# Design review: a minibinder for an ArsR family transcriptional regulator

The target was an ArsR family transcriptional regulator from the DPANN group, possibly a single domain of it.

Target sequence: MEQTKEVSKEEKVGYHKGCLSTLVAERNELIKLVQITENLMQVHLKELEKLGIKITTEKPKTEEKK

Starting binder: SDERERKRRVLLAIAEDLAEAIVVFGGTASRILRRMARRFRRHGDPEARRHVERLRRRVDRVLGRAENLLEAVLRSIDDPDEIRRFLRRILSQ

Modelled complex:
């Protein structure tokens, strides 16, 4: 049984709309993950400060990595 | 000494939270970014490509900051046996 080789313009548009919708959802998931991680770091930085524990996280060793 | 031990416990708890977050966040973000990149290859939208690249850079920056904080916390724990036990727990997951 031979089947069609052509996809309608309407099917192509529907496919692209579905891909974009999924990309938006995935983008929102990533943004939430970033926010959760940043908040966790801030909570722990405040805990360390309250306990008088000094943490030095910087010293520019990032030149080759970015 | 009770104060030193209490601070050590807090540092270890923070290290565990950070390590777990790095593993979960890194693994989840990598899977999502791979799916987006695969879809992007088929879709070919240059504006979507630019947004994905921006998100990837932000993810890398946040992971780097979390890893730097974890390293600083572990460096504050001046007890090699505790660090070794901590690493064993994290790696066995």
């Amino acid at each position: 049984m031979e089947q069609t080789k052509e996809v309608s313009k309407e099917e192509k548009v529907g496919y692209h709309k579905g891909c974009l919708s999924t990309l938006v959802a995935e983008r929102n998931e990533l943004i939430k993950l970033v926010q959760i991680t940043e908040n966790l770091m801030q909570v722990h930085l405040k805990e360390l400060e309250k306990l008088g524990i000094k943490i030095t996280t910087e010293k520019p060793k990032t030149e080759e990595k970015k | 000494s009770d104060e030193r031990e209490r601070k050590r416990r807090v540092l270890l708890a923070i290290a565990e939270d950070l390590a777990e977050a790095i593993v979960v966040f890194g693994g989840t973000a990598s899977r999502i970014l791979r799916r987006m990149a695969r879809r992007f290859r088929r879709h070919g939208d240059p504006e979507a490509r630019r947004h994905v690249e921006r998100l990837r850079r932000r993810v890398d920056r946040v992971l780097g900051r979390a890893e730097n904080l974890l390293e600083a916390v572990l460096r504050s724990i001046d007890d090699p046996d505790e660090i070794r036990r901590f690493l064993r727990r994290i790696l066995s997951q």

All structures and changes in binding described here were computed, and none was checked by experiment.

## Step 1: R58→E/L69→E

The R58→E/L69→E variant was expected to bind more weakly than the starting design, which served as the reference. Binder R58 had rested on target V34 and formed a salt bridge with E38, while binder L69 had covered target M41 and L45. The variant could not be placed reliably on the target. Charge repulsion near target E38 and a carboxylate in a hydrophobic patch were both plausible causes. Neither mutation was kept.

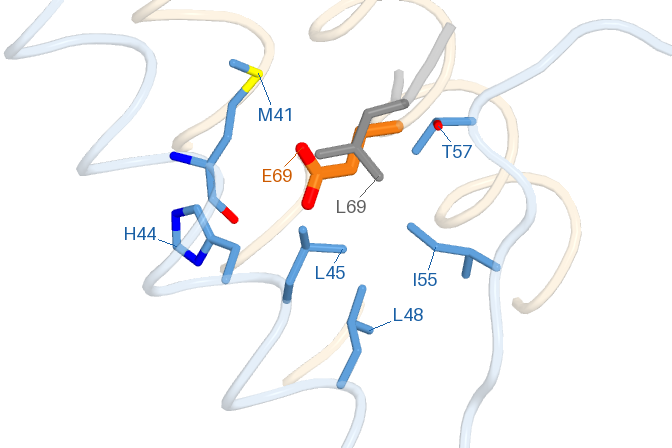
Binder L69→E near target M41, L45 and L48, with the old side chain gray, the new one orange and target residues blue. In every panel, a dashed line is a polar contact in that particular model; the text follows the consensus of the predictions, so the two can differ.

## Step 2: F25→I/R65→T

The short version for F25→I/R65→T: likely no change in binding. The smaller binder I25 still met target L33 but no longer reached V34. Binder T65 stayed against target M41 without arginine's salt bridge to E38. Elsewhere, binder V62 picked up target V34, perhaps compensating, and binder M36 left target R27. The reference stayed as it was.

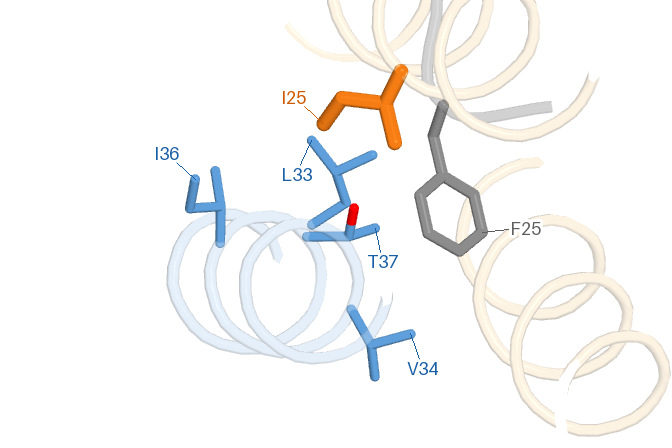
Binder F25→I beside target L33, V34, I36 and T37.

## Step 3: V59→N/V62→H

Modeling suggested that, upon V59→N/V62→H, the binder lost much of its affinity, and the pair was dropped. Binder V62 had sat against target T37 and E38, while binder V59 only grazed target L30 and V34. No dependable complex emerged, but polar groups may have been costly to bury where small hydrophobic side chains had fitted.

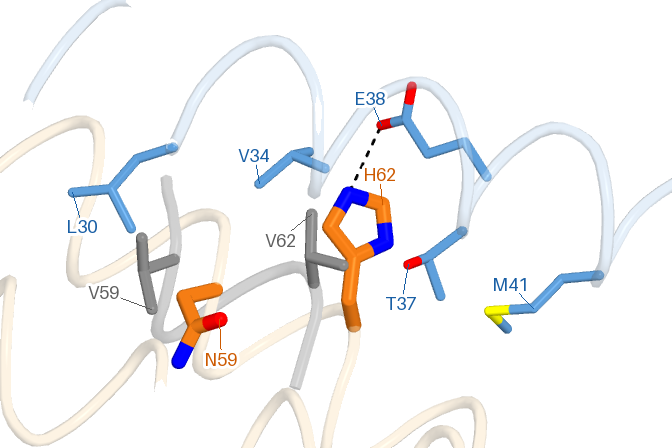
Binder V59→N/V62→H facing target L30, V34, T37 and E38.

## Step 4: K7→T/R65→A

The change was K7→T/R65→A, and the predicted hold on the target was neither tighter nor looser. Binder T7 kept the contact with target I53, and binder A65 the one with target M41. The salt bridge to target E38 disappeared, as did the contact between binder M36 and target R27. As in step 2, that bridge seemed dispensable. The reference was unchanged.

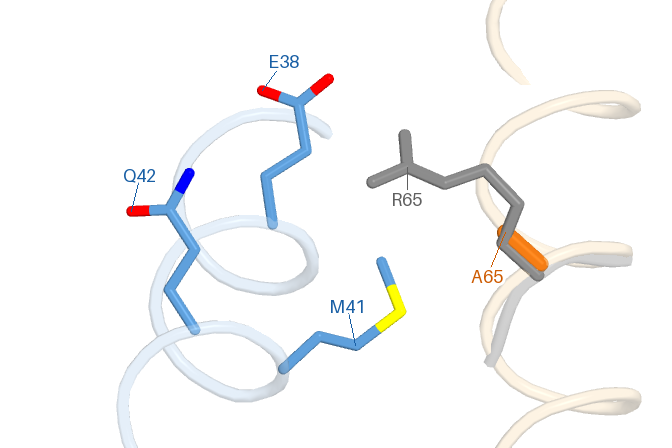
Binder R65→A near target E38, M41 and Q42.

## Step 5: T28→F/M36→W/V59→R

On the predictions, I judged T28→F/M36→W/V59→R a loser for binding, and it was not kept. Binder F28 still touched target L33. Binder W36 retained target L23, E26 and R27 and added a hydrogen bond to E26, while binder V62 gained target V34. Binder R59 found no lasting partner. These contacts did not explain the loss, though a long, charged replacement for binder V59 may have disturbed the binder's own packing.

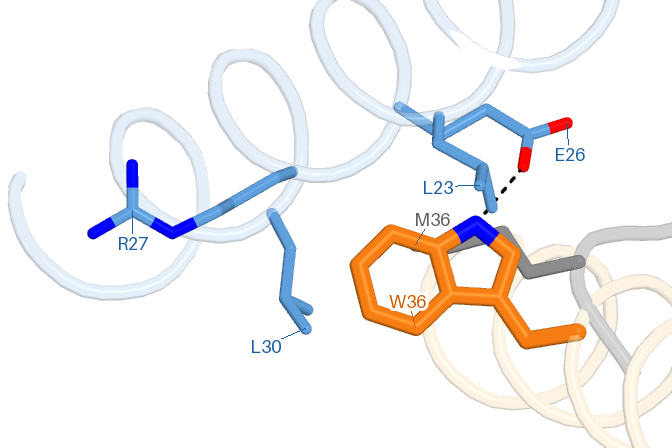
Binder M36→W among target L23, E26, R27 and L30.

## Step 6: K7→F/I32→Y/R57→W

For K7→F/I32→Y/R57→W, the expectation was weaker binding than the reference's, so the set was discarded. Binder I32 had nestled among target E26, E29 and L30, binder K7 had leaned on target I53, and binder R57 had no consistent target contact. The variant's binding geometry was uncertain. Tyrosine may have been too large for the isoleucine's site, but it was not tested alone.

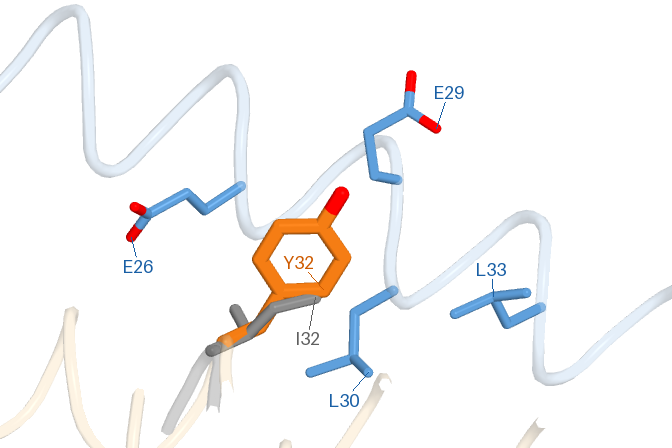
Binder I32→Y beside target E26, E29, L30 and L33.

## Step 7: L11→M/L55→F/V73→M

In short, L11→M/L55→F/V73→M likely made binding much worse. Binder L55 had lain against target R27 and L30, binder L11 against target I53, and binder V73 at the fringe of target L48 and I55. All the replacements were hydrophobic, which suggested a problem of shape, although there was no trustworthy structure to confirm it. None was carried forward.

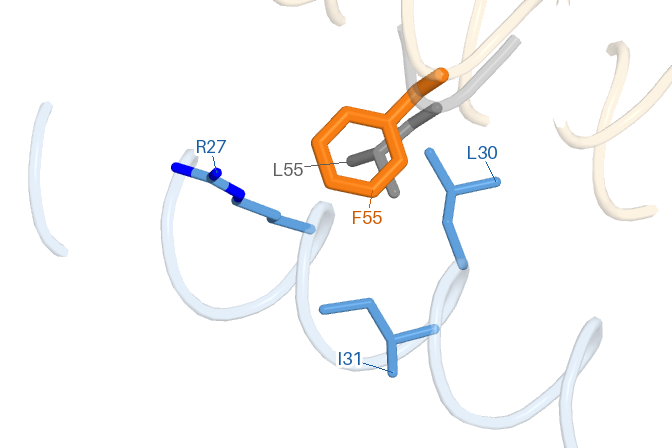
Binder L55→F near target R27, L30 and I31.

## Step 8: D17→Y/A66→V/L69→M

With D17→Y/A66→V/L69→M, modeling indicated that the binder lost affinity, and the reference stood. Binder D17 had hydrogen-bonded to target H44, binder A66 had brushed target T37 and M41, and binder L69 had contacted target M41 and L45. The new contacts could not be assigned. Tyrosine could have broken the hydrogen bond, or the other mutations could have spoiled the fit around target M41.

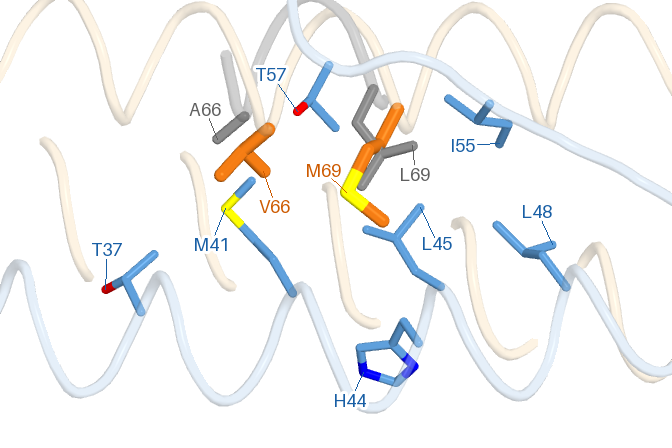
Binder A66→V/L69→M near target T37, M41, H44 and L45.

## Step 9: R39→N/V59→N

The mutations were R39→N/V59→N, and the computed effect was a far looser hold. Binder R39 had stretched along target T22 and L23 and paired with E26, and asparagine offered neither that reach nor that charge. The variant had no well-defined placement. Since V59→N had also featured in step 3, the loss could not be pinned on the arginine. Both mutations were dropped.

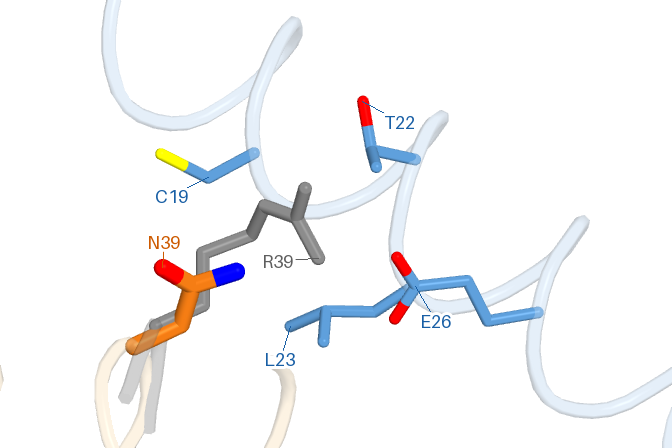
Binder R39→N beside target C19, T22, L23 and E26.

## Step 10: V59→F/R65→F/A66→Y

I rated V59→F/R65→F/A66→Y a heavy loser for predicted binding, and it was set aside. Binder V59 had lightly touched target L30 and V34, and binder A66 target T37 and M41. No credible complex was obtained. Binder R65 had already given up its bridge to target E38 without apparent cost, so crowding by the aromatic rings seemed the likelier cause. A light contact need not mean spare room.

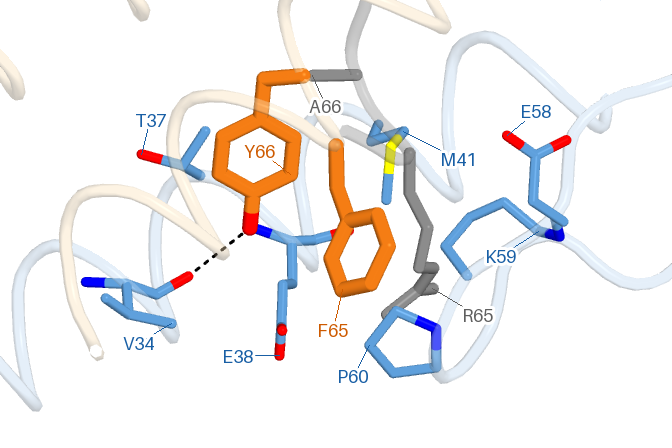
Binder R65→F/A66→Y near target V34, T37, E38 and M41.

## Step 11: I14→R/R39→T

Binding of the I14→R/R39→T variant was expected to be far weaker than the reference's. Binder I14 had supplied a hydrophobic surface to target H44 and L48, and binder R39 a countercharge to target E26. Adding charge at the first site and removing it at the second could each have hurt, but the bound arrangement was unresolved. Neither mutation was retained.

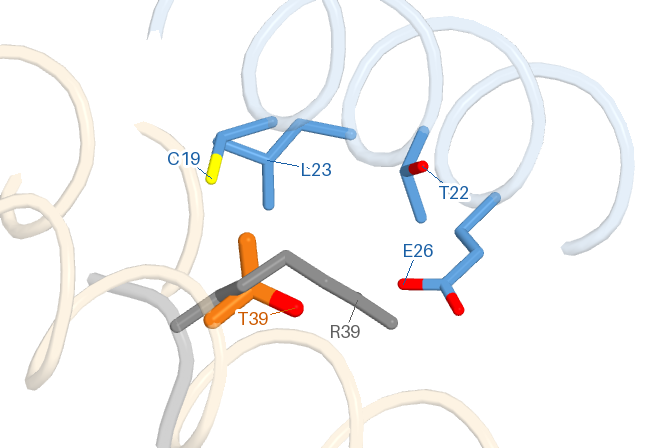
Binder R39→T beside target C19, T22, L23 and E26.

## Step 12: D17→S/T28→R/H51→W

The short version for D17→S/T28→R/H51→W: likely better binding. Binder S17 preserved the hydrogen bond to target H44. Binder R28 stayed on target L33 and added a salt bridge to E29, a combination suited to arginine's long stem and charged tip. Binder W51 reached target L23 and R27, where histidine had made no stable contact. Binder V62 also gained target V34, while binder M36 lost target R27.

The new charge pair and the broad tryptophan ring were both plausible contributors, though neither was isolated. This design became the reference.

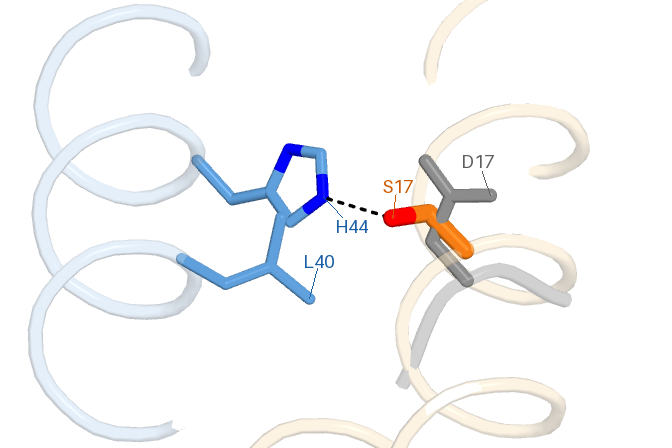
Binder D17→S next to target L40 and H44.

## Step 13: K7→L/I14→P/R35→E

Modeling suggested a steep loss of affinity upon K7→L/I14→P/R35→E, and the step 12 design remained the reference. Binder K7 had touched target I53, binder I14 had fitted against target H44, E47 and L48, and binder R35 had paired with target E26. The variant could not be positioned with confidence. Proline probably disrupted the binder's first helix, and glutamate may have repelled target E26.

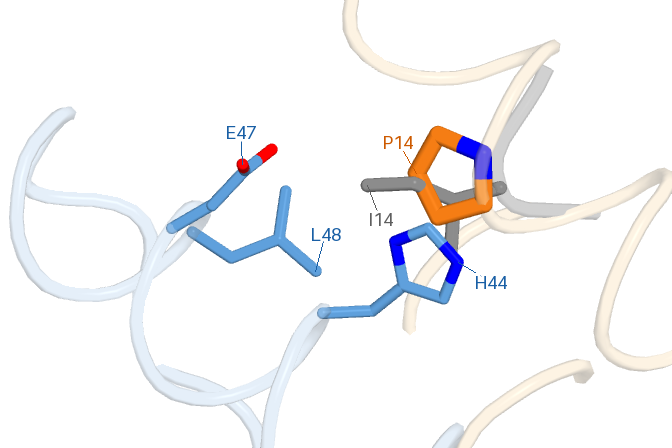
Binder I14→P near target H44, E47 and L48.

## Step 14: K7→T/V23→L

The change was K7→T/V23→L, and the modeled hold was about as tight as before. Binder T7 only skimmed target I53, against which lysine had packed, and binder position 23 made no sustained target contact with either side chain. Together with step 4, this suggested that binder K7 contributed little. The pair was not adopted.

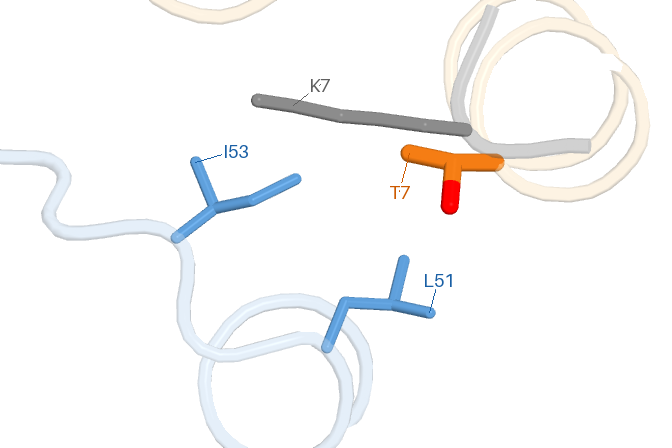
Binder K7→T beside target L51 and I53.

## Step 15: V59→Q/R65→I

I counted V59→Q/R65→I a loser by a wide margin for predicted binding, and it went no further. Binder V59 had lain just within reach of target L30 and V34, and binder R65 had engaged target E38 and M41. The variant gave no reliable structure. Every variant replacing binder V59 had fared worse, suggesting a need for a compact hydrophobic residue there, though other mutations always came along.

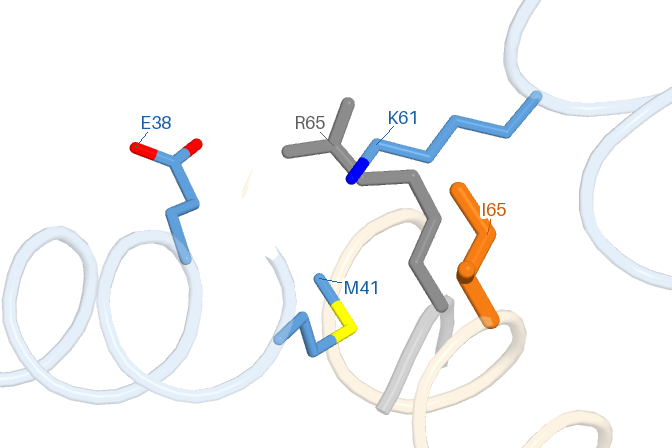
Binder R65→I near target E38, M41 and K61.

## Step 16: F25→I/S76→L

The F25→I/S76→L variant was expected to bind more strongly than the reference. Binder I25 kept target L33 and exchanged I36 for T37. Binder S76 had only brushed target K54 and I55, whereas leucine settled on target I53, which binder L11 ceased to contact. Binder R65 also gained packing against target T57 and E58 and a salt bridge to the latter.

F25→I had been part of a neutral pair in step 2, hinting that the leucine's hydrophobic contact mattered, but the backgrounds differed and neither mutation was tested alone. Both entered the new reference.

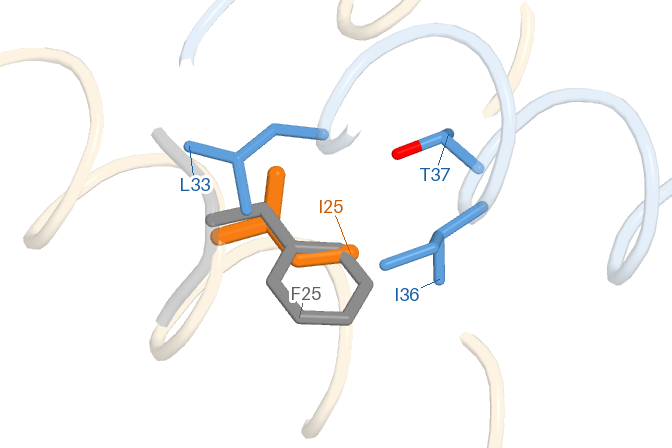
Binder F25→I beside target L33, I36 and T37.

## Step 17: R6→H/H43→M

In brief, R6→H/H43→M likely left binding unchanged. Binder M43 gave up histidine's hydrogen bond to target Y15, and binder position 6 had no regular target partner before or after. Binder R39 gained contact with target T22 and L23, so the hydrogen bond may have been either minor or compensated. The step 16 design remained the reference.

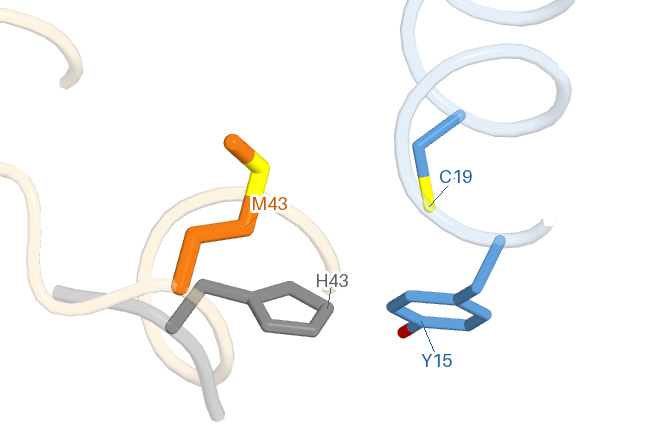
Binder H43→M near target Y15 and C19.

## Step 18: H43→M/E47→A/R65→A

Upon H43→M/E47→A/R65→A, modeling suggested that the binder retained its affinity. Binder M43 traded the bond to target Y15 for glancing contacts with C19, L20 and L23. Binder position 47 stayed unengaged, and binder R39 gained target L23. Binder A65 kept target M41 but lost T57 and the salt bridges to E38 and E58. Those bridges may have been worth little, as is common where water competes for the charges. The reference held.

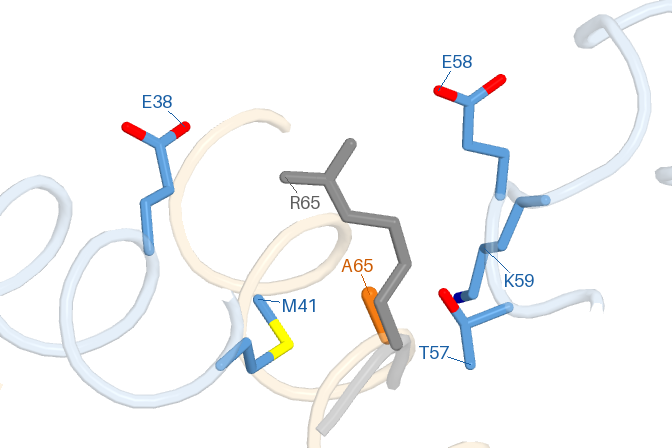
Binder R65→A near target E38, M41, T57 and E58.

## Step 19: H43→M/S92→G

The mutations were H43→M/S92→G, and the predicted hold neither tightened nor loosened. Binder M43 again lacked the bond to target Y15 and only grazed L20 and L23. Binder position 92, in the third helix, did not engage the target in either form. Binder W51 lost target L23 while binder R39 gained target T22 and L23, possibly an even trade. Neither mutation was kept.

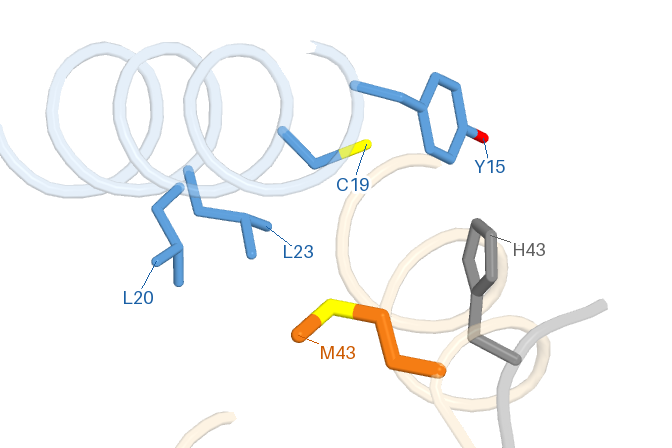
Binder H43→M beside target Y15, C19, L20 and L23.

## The resulting design

The best design came from step 16 and carried D17→S/F25→I/T28→R/H51→W/S76→L. It was predicted to bind far better than the start, with moderate confidence in the modeled interface.

Final binder: SDERERKRRVLLAIAESLAEAIVVIGGRASRILRRMARRFRRHGDPEARRWVERLRRRVDRVLGRAENLLEAVLRLIDDPDEIRRFLRRILSQ

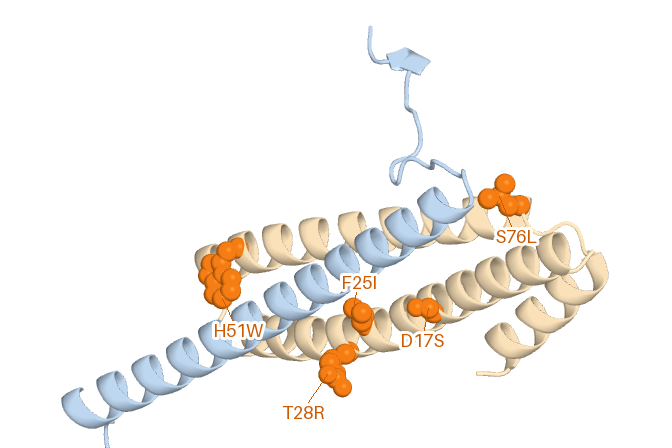
The whole final complex, with the target pale blue, the binder pale orange and side chains that differ from the start as orange spheres.

## What the target wanted from a binder

The predictions favored two binder helices laying hydrophobic side chains along the target's helical face. Binder I32, L33 and L55 gathered around target L30, binder I25 and V62 met target T37, binder A66 and L69 covered target M41, and binder I14 met target H44 and L48. Aliphatic residues of small to moderate size suited this strip, as did valine at the neighboring binder position 59. Added bulk accompanied gains toward the ends, with binder W51 on target L23 and R27 and binder L76 on target I53.

The favored polar pattern placed binder R28, R35 and R39 opposite target E29 and E26, with a short hydrogen-bonding residue at binder position 17 facing target H44. The binder tolerated threonine at 7, methionine at 43, and alanine or threonine at 65.

The predictions argued against replacing binder V59, putting polar or charged residues at binder positions 14, 62 or 69, or placing aromatic rings at 32, 55 or 66. They also disfavored proline within the first helix, loss of positive charge opposite target E26, and an acidic residue facing target E38. Because every step combined mutations, each of these single-position preferences remained an inference.